The target is a gamma-glutamylcyclotransferase family protein from Desulfobulbaceae.

Target sequence: MHYLVFVYGTLKKGFSNHRLLTGAEFVGAAQTLEKFAMYYSTGTPIVLKEEAVSPIFGELYRVDEKILAALDSLEGHPDWYRREQVDISVDDGGQGKRLETAWLYFSLDKRGMLVPSGKFLSEVEPQW

Starting nanobody, numbered sequentially along the chain: QVQLQESGGGLVQPGGSLRLSCSASGSNIEILFAGWYRQALGKQRELVANITLDGVTKYIDSVKGRFTISRDNAKNMVYLQMNSLKPEDTAVYFCNAFIQNLINLYDFGLYWGQGTQVTVSS

Backbone model:
Amino acid sequence: MHYLVFVYGTLKKGFSNHRLLTGAEFVGAAQTLEKFAMYYSTGTPIVLKEEAVSPIFGELYRVDEKILAALDSLEGHPDWYRREQVDISVDDGGQGKRLETAWLYFSLDKRGMLVPSGKFLSEVEPQW
Amino acid sequence: QVQLQESGGGLVQPGGSLRLSCSASGSNIEILFAGWYRQALGKQRELVANITLDGVTKYIDSVKGRFTISRDNAKNMVYLQMNSLKPEDTAVYFCNAFIQNLINLYDFGLYWGQGTQVTVSS
């Protein structure tokens, strides 16, 4: 059984948690069709479902049940983050974009600073 | 075979402290992230704290400022320092870790320890 998961934070290629996706298929660079709000808090971004600020930009992966269970554990689903299906535009090889439905982890709590672009580009945060 | 073993539980008075340890055994392994869960009698298991490979931590609100999760990557150890303990902290505490084999990177899994009892009582 395989699942589509949209990742927008530290699970992205080149980021600190990407190793949890070992063995997953990278489908392509992607963005949400619907607007949400991204905030940066404590070394990681969060996305709030109930605020419409921008599309959220990230990557689409196809994962198996083993990887999905690991992602749920990392995100504390369903108590800390709750994943929901959302519509995603994905670019999977330069032949234009196509629509997919994928899991996205939404935060249940608002905190941190708004990232108006919906793009999490750097993990650099001073470790005070 | 990878295994997690908790230790450090016990009986303590309100206001006291305990330090839980979780040891991951196995050759050529790395903990990618870990967490502490707890399960009080008659309740569902809940995530209390977690820590990533690079040391980013998260906590439930009820333990913030009292509990500290940490890790020692060289020893494959994860710790939960519990200060200012309250009767409501009484539970079995479980270590949970996502562990990857460093030689065969497709050999990975989410592992659980057996649990250690923490009892906070006068």
């Amino acid at each position: 059984m395989h699942y589509l998961v949209f990742v927008y934070g530290t699970l992205k290629k080149g980021f600190s948690n990407h190793r949890l996706l070992t063995g997953a298929e990278f489908v392509g660079a992607a963005q949400t069709l619907e607007k949400f709000a991204m905030y940066y808090s404590t070394g990681t971004p969060i996305v709030l479902k109930e605020e419409a600020v921008s599309p959220i930009f990230g990557e689409l992966y196809r994962v198996d049940e083993k990887i999905l269970a690991a992602l749920d554990s990392l995100e504390g689903h369903p108590d800390w983050y709750r994943r929901e299906q959302v519509d995603i535009s994905v670019d999977d090889g330069g032949q234009g974009k196509r629509l997919e439905t994928a899991w996205l982890y939404f935060s249940l709590d608002k905190r941190g600073m708004l990232v108006p672009s919906g793009k999490f580009l750097s993990e650099v945060e001073p470790q005070w | 075979q990878v295994q997690l073993q908790e230790s450090g539980g016990g009986l303590v008075q309100p206001g006291g402290s305990l330090r839980l340890s979780c040891s991951a055994s196995g050759s050529n392994i790395e903990i990618l992230f870990a967490g502490w869960y707890r399960q009080a009698l008659g309740k569902q298991r809940e995530l209390v704290a977690n820590i990533t490979l690079d040391g980013v931590t998260k906590y439930i609100d009820s333990v913030k400022g009292r509990f500290t999760i940490s890790r020692d990557n060289a020893k494959n150890m994860v710790y939960l320092q519990m200060n200012s303990l309250k009767p409501e902290d009484t539970a079995v505490y479980f270590c949970n870790a996502f562990i990857q084999n460093l030689i065969n990177l497709y050999d990975f899994g989410l592992y659980w320890g057996q649990g250690t009892q923490v009892t906070v009582s006068s």

Every structure and binding effect here comes from computation, not measurement.

## Step 1: Y59H, L102Y, L110P

The binder's Y59 and L102 grazed target W80 and R19, respectively, while L110 rested against target S73. With these swaps, estimated affinity fell far below that of the starting design, which remained the current lead. No reliable pose emerged. Proline may have distorted CDR3, though its effect was not isolated.

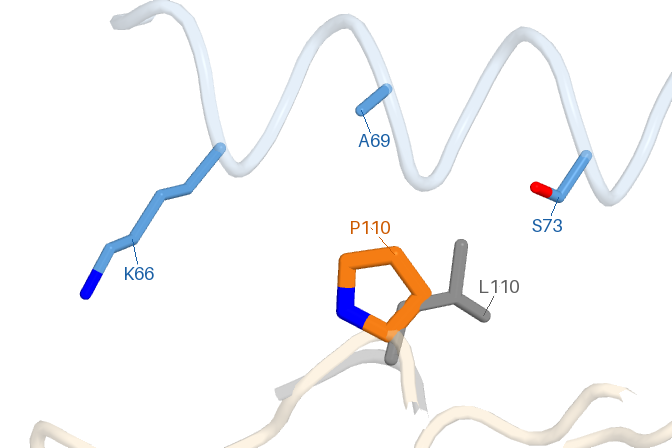
L110P near target K66, A69 and S73, with the old side chain gray, the new one orange and target residues blue. Only one of the repeated predictions is pictured each time, with dashes for its possible hydrogen bonds; the text goes by what most predictions agree on, which may be fewer bonds.

## Step 2: V56Y, K58R, F108M

In CDR2, V56 had no steady partner, while K58 lay against target W80 and hydrogen-bonded to Y81. In CDR3, F108 touched target T22, K66 and I67. The modelled complex became much more stable, making this the current lead.

Y56 reached target T44 and hydrogen-bonded to R111, plausibly filling unused space. R58 kept lysine's contacts, and M108 retained target T22 and a backbone hydrogen bond to K66.

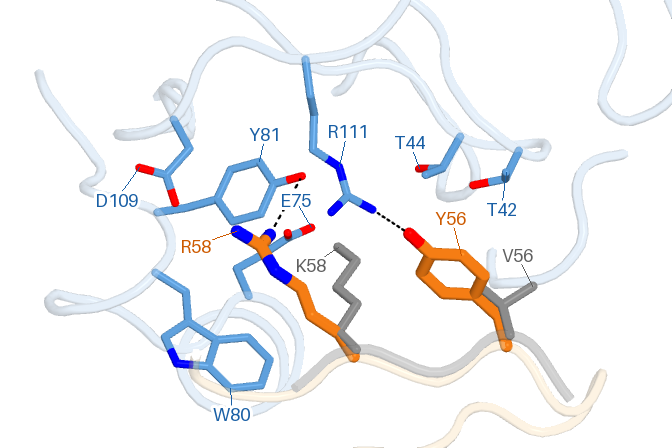
K58R and V56Y near target T44, W80, Y81 and R111.

## Step 3: Y59Q, F98L

Y59 skimmed target W80, and F98 in CDR3 covered target L20 and A70. The variant lost to the current lead on predicted affinity. Both replacements kept those partners, but binder F33 lost target A70, and binder R58 its hydrogen bond to Y81. Leucine may fill this nonpolar patch less well than a ring.

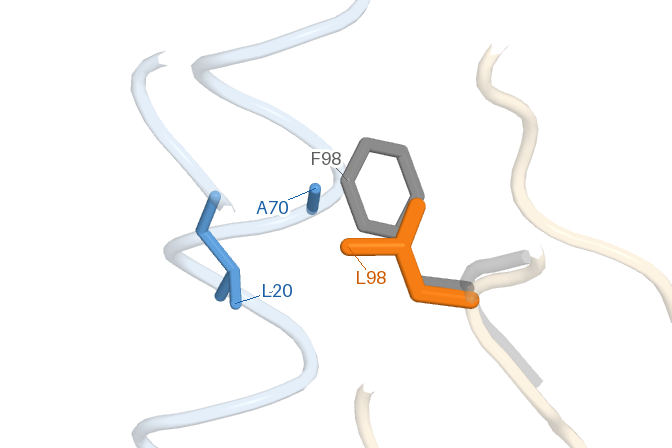
F98L beside target L20 and A70.

## Step 4: R58T, F98Y, G109P

R58 held target W80 and Y81, F98 sat on target L20 and A70, and binder G109 had no lasting contact. A large loss in affinity was predicted, with no dependable pose. Threonine's short reach, a hydroxyl on a greasy patch or a stiffened CDR3 could each be responsible.

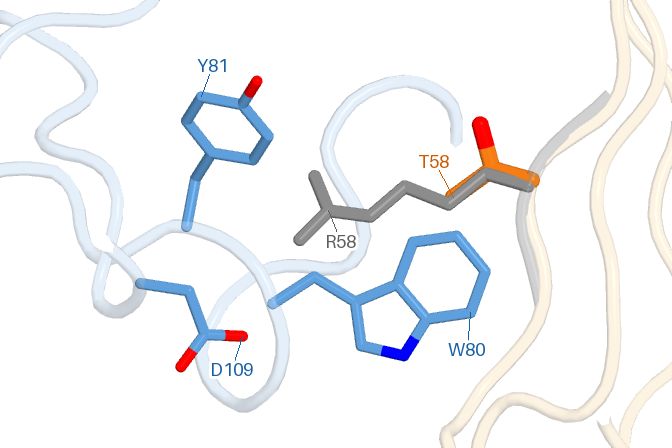
R58T near target W80, Y81 and D109, with the variant overlaid on the earlier pose.

## Step 5: L32R, T52N, Y56F

L32 in CDR1 leaned on target R19 and L20, T52 brushed target N17 and L74, and Y56 engaged target T44 and R111. Estimated affinity was far lower than the current lead's.

The binder docked differently, with R32 hydrogen-bonding to the backbone of target L74, N52 against W80 and F56 against D109. Repulsion from target R19 may have pushed the new arginine away.

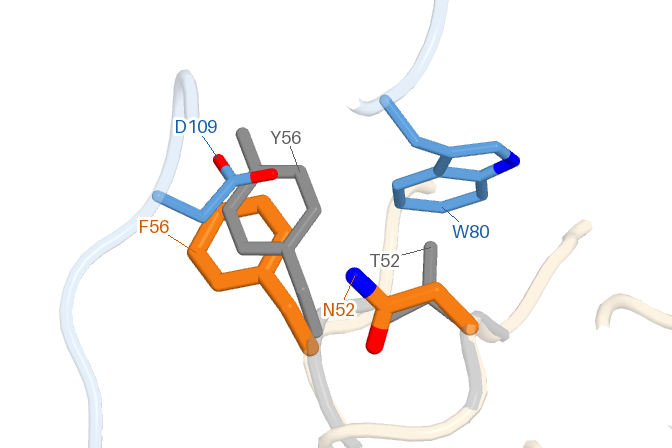
Y56F and T52N near target W80 and D109, with the old binder overlaid on the new pose.

## Step 6: F98I, Q100S, L105A

Along CDR3, F98 covered target L20 and A70, Q100 hydrogen-bonded to target R19, and L105 grazed target T22. The complex was predicted to be much less stable, and its pose was uncertain. Every swap shortened a side chain, probably leaving the loop too little grip.

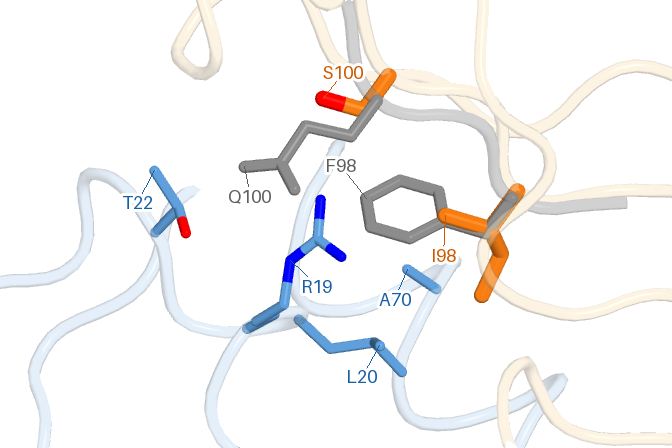
F98I and Q100S near target R19, L20, T22 and A70.

## Step 7: Y56F, R58K, M108I

Y56 contacted target T44 and R111, R58 met target W80 and Y81, and M108 touched target T22 and K66. The current lead won on computed affinity.

K58 kept arginine's partners, but F56, lacking the hydroxyl that bonded to target R111, only brushed T42. I108 kept its backbone bond but lost target T22. Either loss could have mattered.

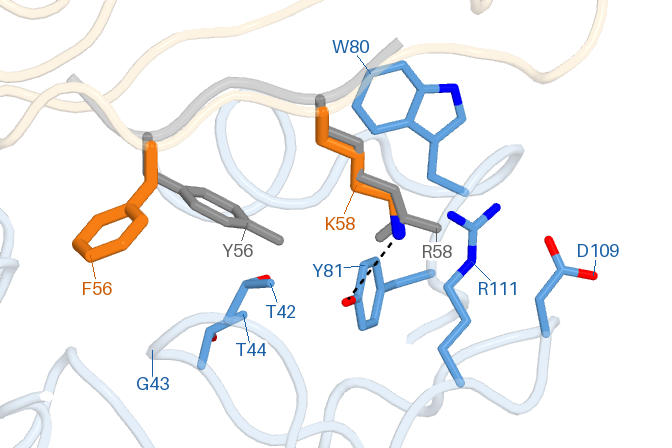
R58K and Y56F near target T42, T44, W80, Y81 and R111.

## Step 8: L32E, F98V

Both old residues touched target L20, with L32 also meeting R19 and F98 meeting A70. Predicted affinity dropped sharply, and no convincing pose was found. Glutamate might seem a match for target R19, but the swaps together probably stripped too much nonpolar cover from L20.

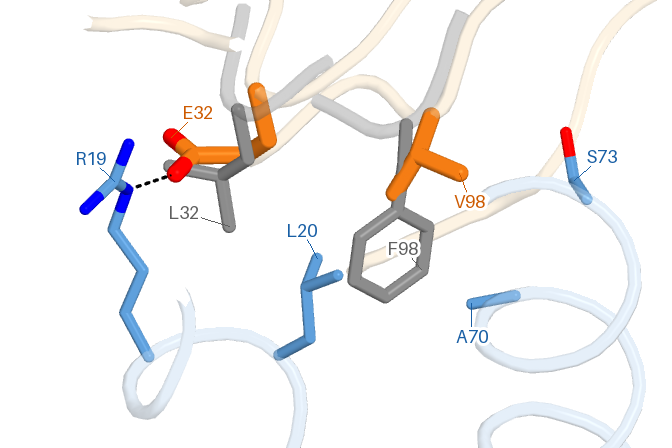
L32E and F98V near target R19, L20, A70 and S73.

## Step 9: D54P, Y59W, L110I

D54 in CDR2 sat near the similarly charged target E123, Y59 skimmed target W80, and L110 touched target S73. Estimated affinity came in below the current lead's.

P54 met target S16, W59 still only skimmed W80, and I110 shifted to A70, which binder F33 lost. Binder R58 also ended up near target R111, perhaps trading one charge repulsion for another.

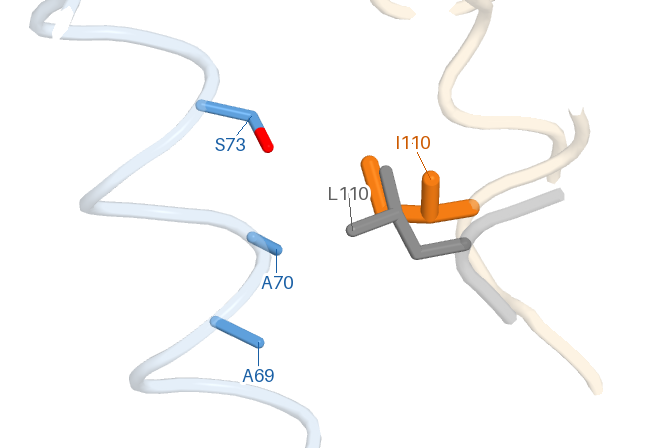
L110I near target A69, A70 and S73.

## Step 10: Y56I, Y59M

Y56 lay against target T44 and hydrogen-bonded to R111, while Y59 had only glancing contact with target W80. The modelled complex was more stable, and this became the current lead.

I56 merely brushed target T42 and T44, and M59 stayed marginal. The contacts don't explain the gain, but they suggest the bond to R111 was dispensable.

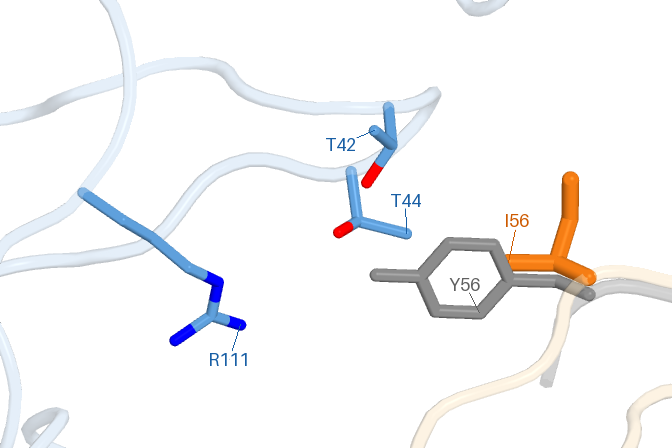
Y56I near target T42, T44 and R111.

## Step 11: D54E, M59Y, M108Q

D54 lay near target E123, M59 grazed target W80, and M108 rested on target T22. The variant trailed the current lead on predicted affinity.

E54 touched target S16, Y59 remained peripheral, and Q108 hydrogen-bonded to target T22 and K66. Such bonds may not repay the cost of shedding water, though undoing Y59M could also have hurt.

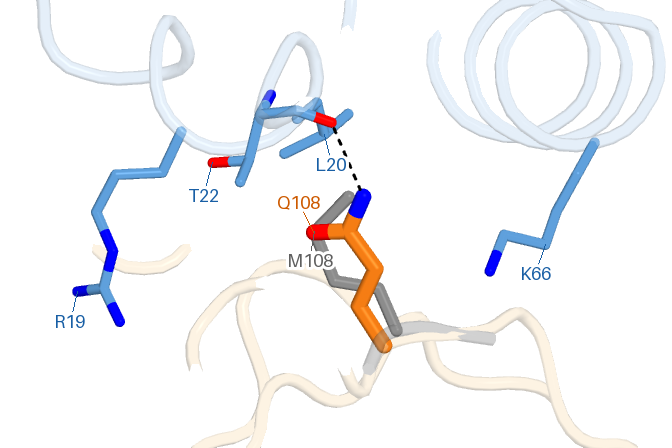
M108Q near target R19, L20, T22 and K66.

## Step 12: D54I, I56G, N96E

D54 faced target E123, I56 brushed target T42 and T44, and N96 in CDR3 hydrogen-bonded to target S73. Affinity was expected to be about level with the current lead, which stayed in place.

I54 touched target S16, G56 had no steady partner, and E96 kept the S73 bond, although binder Y37 lost its own. Relief of charge repulsion may have offset the losses.

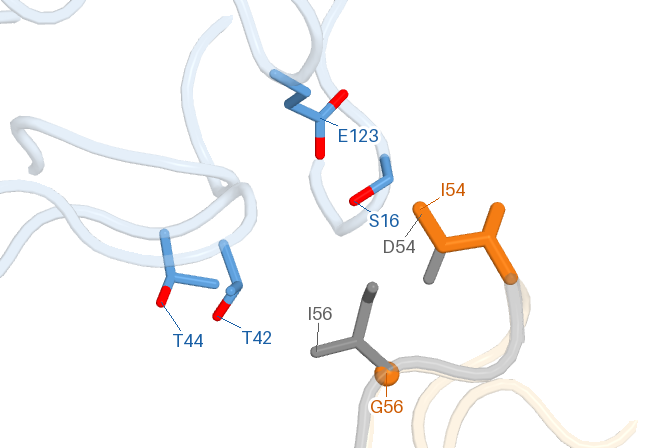
D54I and I56G near target S16, T42, T44 and E123.

## Step 13: F33Y, R58K, L105I

F33 in CDR1 nestled among target L20, A70, S73 and L74. R58 lay on target W80 and formed a salt bridge with E75, while L105 grazed target T22. Estimated affinity was lower than the current lead's.

Y33 added hydrogen bonds to the backbone of target A70 and L74, and I105 settled against T22. K58 bonded to target Y81 but lacked the salt bridge. That loss, or burying a hydroxyl, may have outweighed the additions.

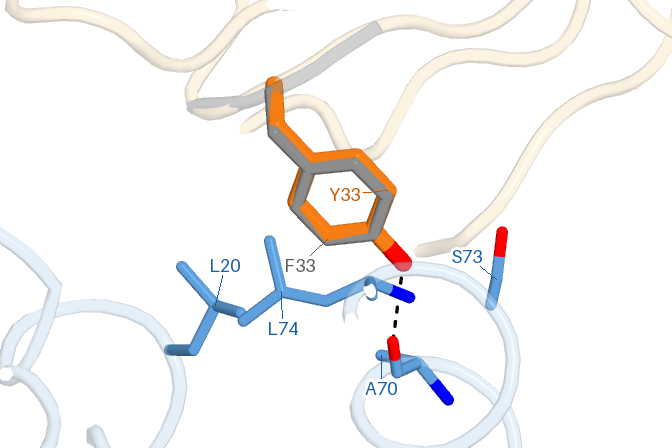
F33Y among target L20, A70, S73 and L74.

## Step 14: L53Q, N96G, L105P

L53 and L105 lightly touched target R19 and T22, respectively, and N96 bonded to target S73. The complex was computed to be far less stable.

Q53 gained a hydrogen bond to target R19, and P105 stayed marginal. However, neither G96 nor binder Y37 bonded to target S73, possibly leaving its hydroxyl short of partners.

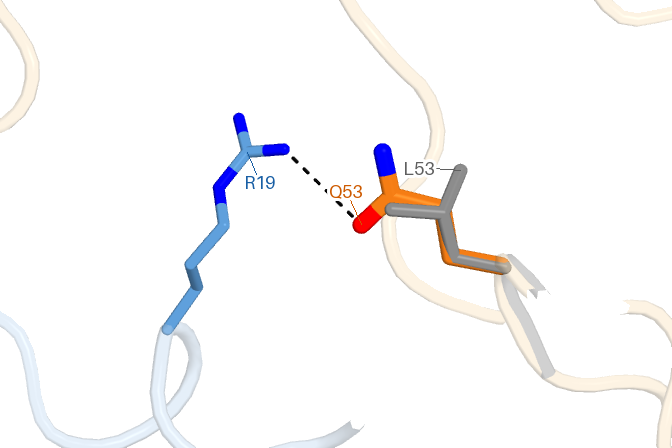
L53Q beside target R19.

## Step 15: F33M, D54Q, Q100W

F33 filled the patch around target L20 and L74, D54 neighboured target E123, and Q100 bonded to target R19. The variant lost heavily on predicted affinity and could not be placed reliably. Losing the ring at 33 or crowding R19 with tryptophan are plausible causes.

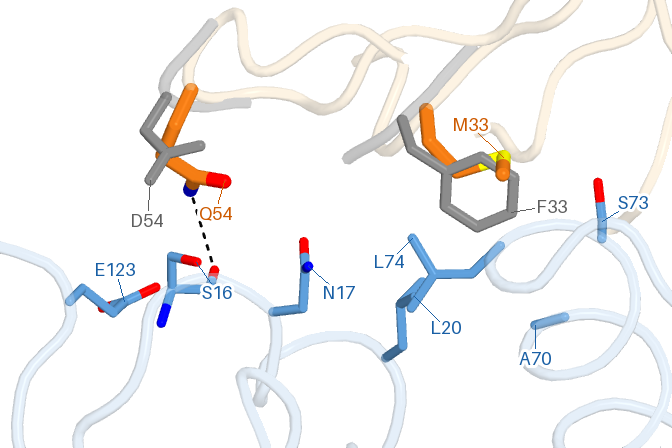
F33M and D54Q near target S16, L20, A70, L74 and E123.

## Step 16: F33Y, L53Y, L110M

F33 touched target L20, A70, S73 and L74, L53 skimmed target R19, and L110 rested on target S73. The prediction was a steep loss against the current lead.

Y33 bonded to the backbone of target A70, but Y53 found no steady partner and M110 only brushed target A69, A70 and S73. Looser packing probably contributed.

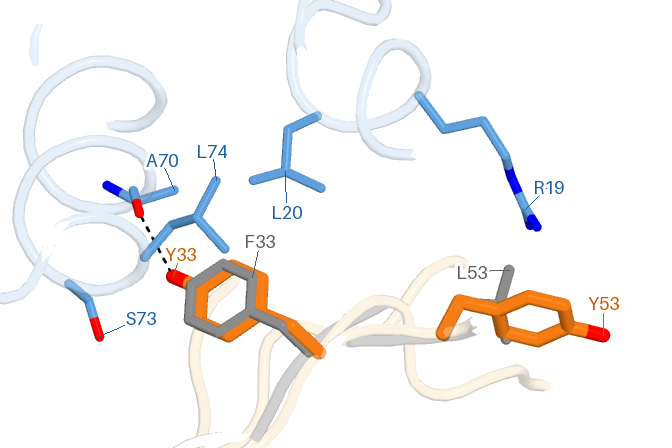
F33Y and L53Y near target R19, L20, A70, S73 and L74.

## Step 17: E30D, I56F, Y106L

E30 in CDR1 formed a salt bridge with target R19, I56 brushed target T42 and T44, and Y106 in CDR3 covered target T22 and G23. Estimated affinity rose, giving a new current lead.

D30 kept the bridge and also nestled against target R19, F56 settled on T44, and L106 retained T22. Binder T52, L53 and D54 now rested on target N17, R19 and S16, respectively. The shorter acid may have drawn the loops closer, though no swap was tested alone.

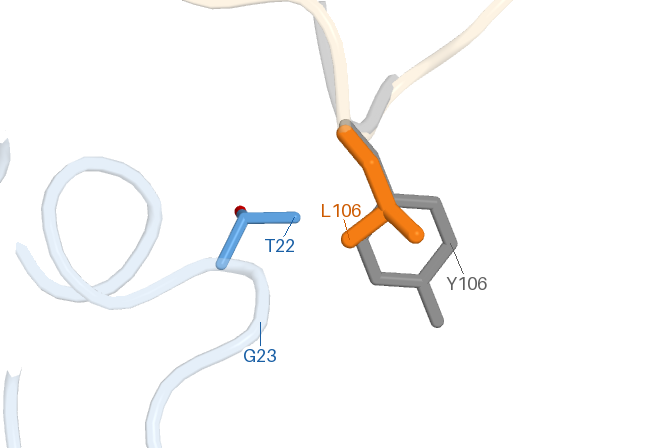
Y106L near target T22 and G23.

## What this target wants

The best design came from step 17 and carried E30D, V56F, K58R, Y59M, Y106L and F108M. Its predicted binding was far stronger than the starting nanobody's, with a confidently modelled interface.

Final sequence: QVQLQESGGGLVQPGGSLRLSCSASGSNIDILFAGWYRQALGKQRELVANITLDGFTRMIDSVKGRFTISRDNAKNMVYLQMNSLKPEDTAVYFCNAFIQNLINLLDMGLYWGQGTQVTVSS

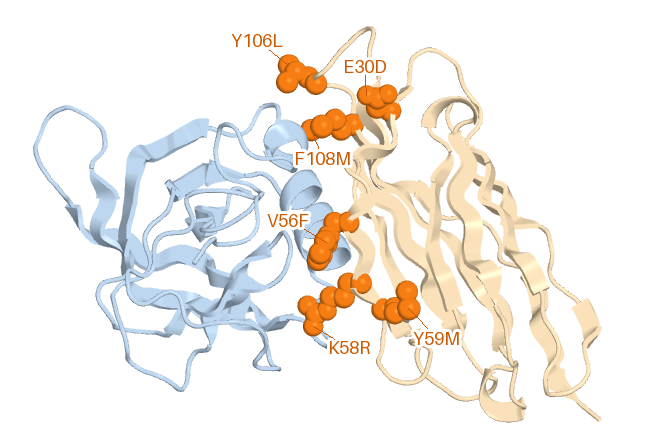
The final complex, target pale blue and binder pale orange, with changed side chains as orange spheres.

Because swaps came in groups, single-position preferences are inferences. The predictions favor nonpolar cover for the target's L20, A70 and L74 patch, supplied by binder L32, F33 and F98. Target R19 suits an acid at binder position 30 and a hydrogen-bonding Q100. Target S73 takes hydrogen bonds from binder Y37 and N96, with L110 alongside.

Target W80 is covered by binder L47, N50, I60 and a long, basic R58 that also reaches Y81. Binder L106 and M108 offer nonpolar contact to target T22. Position 56 is more forgiving, with tyrosine, isoleucine and phenylalanine each appearing in a lead.

The predictions argue against charge at binder position 32, replacing either phenylalanine at 33 or 98, proline in CDR3, and giving up snug packing for extra hydrogen bonds.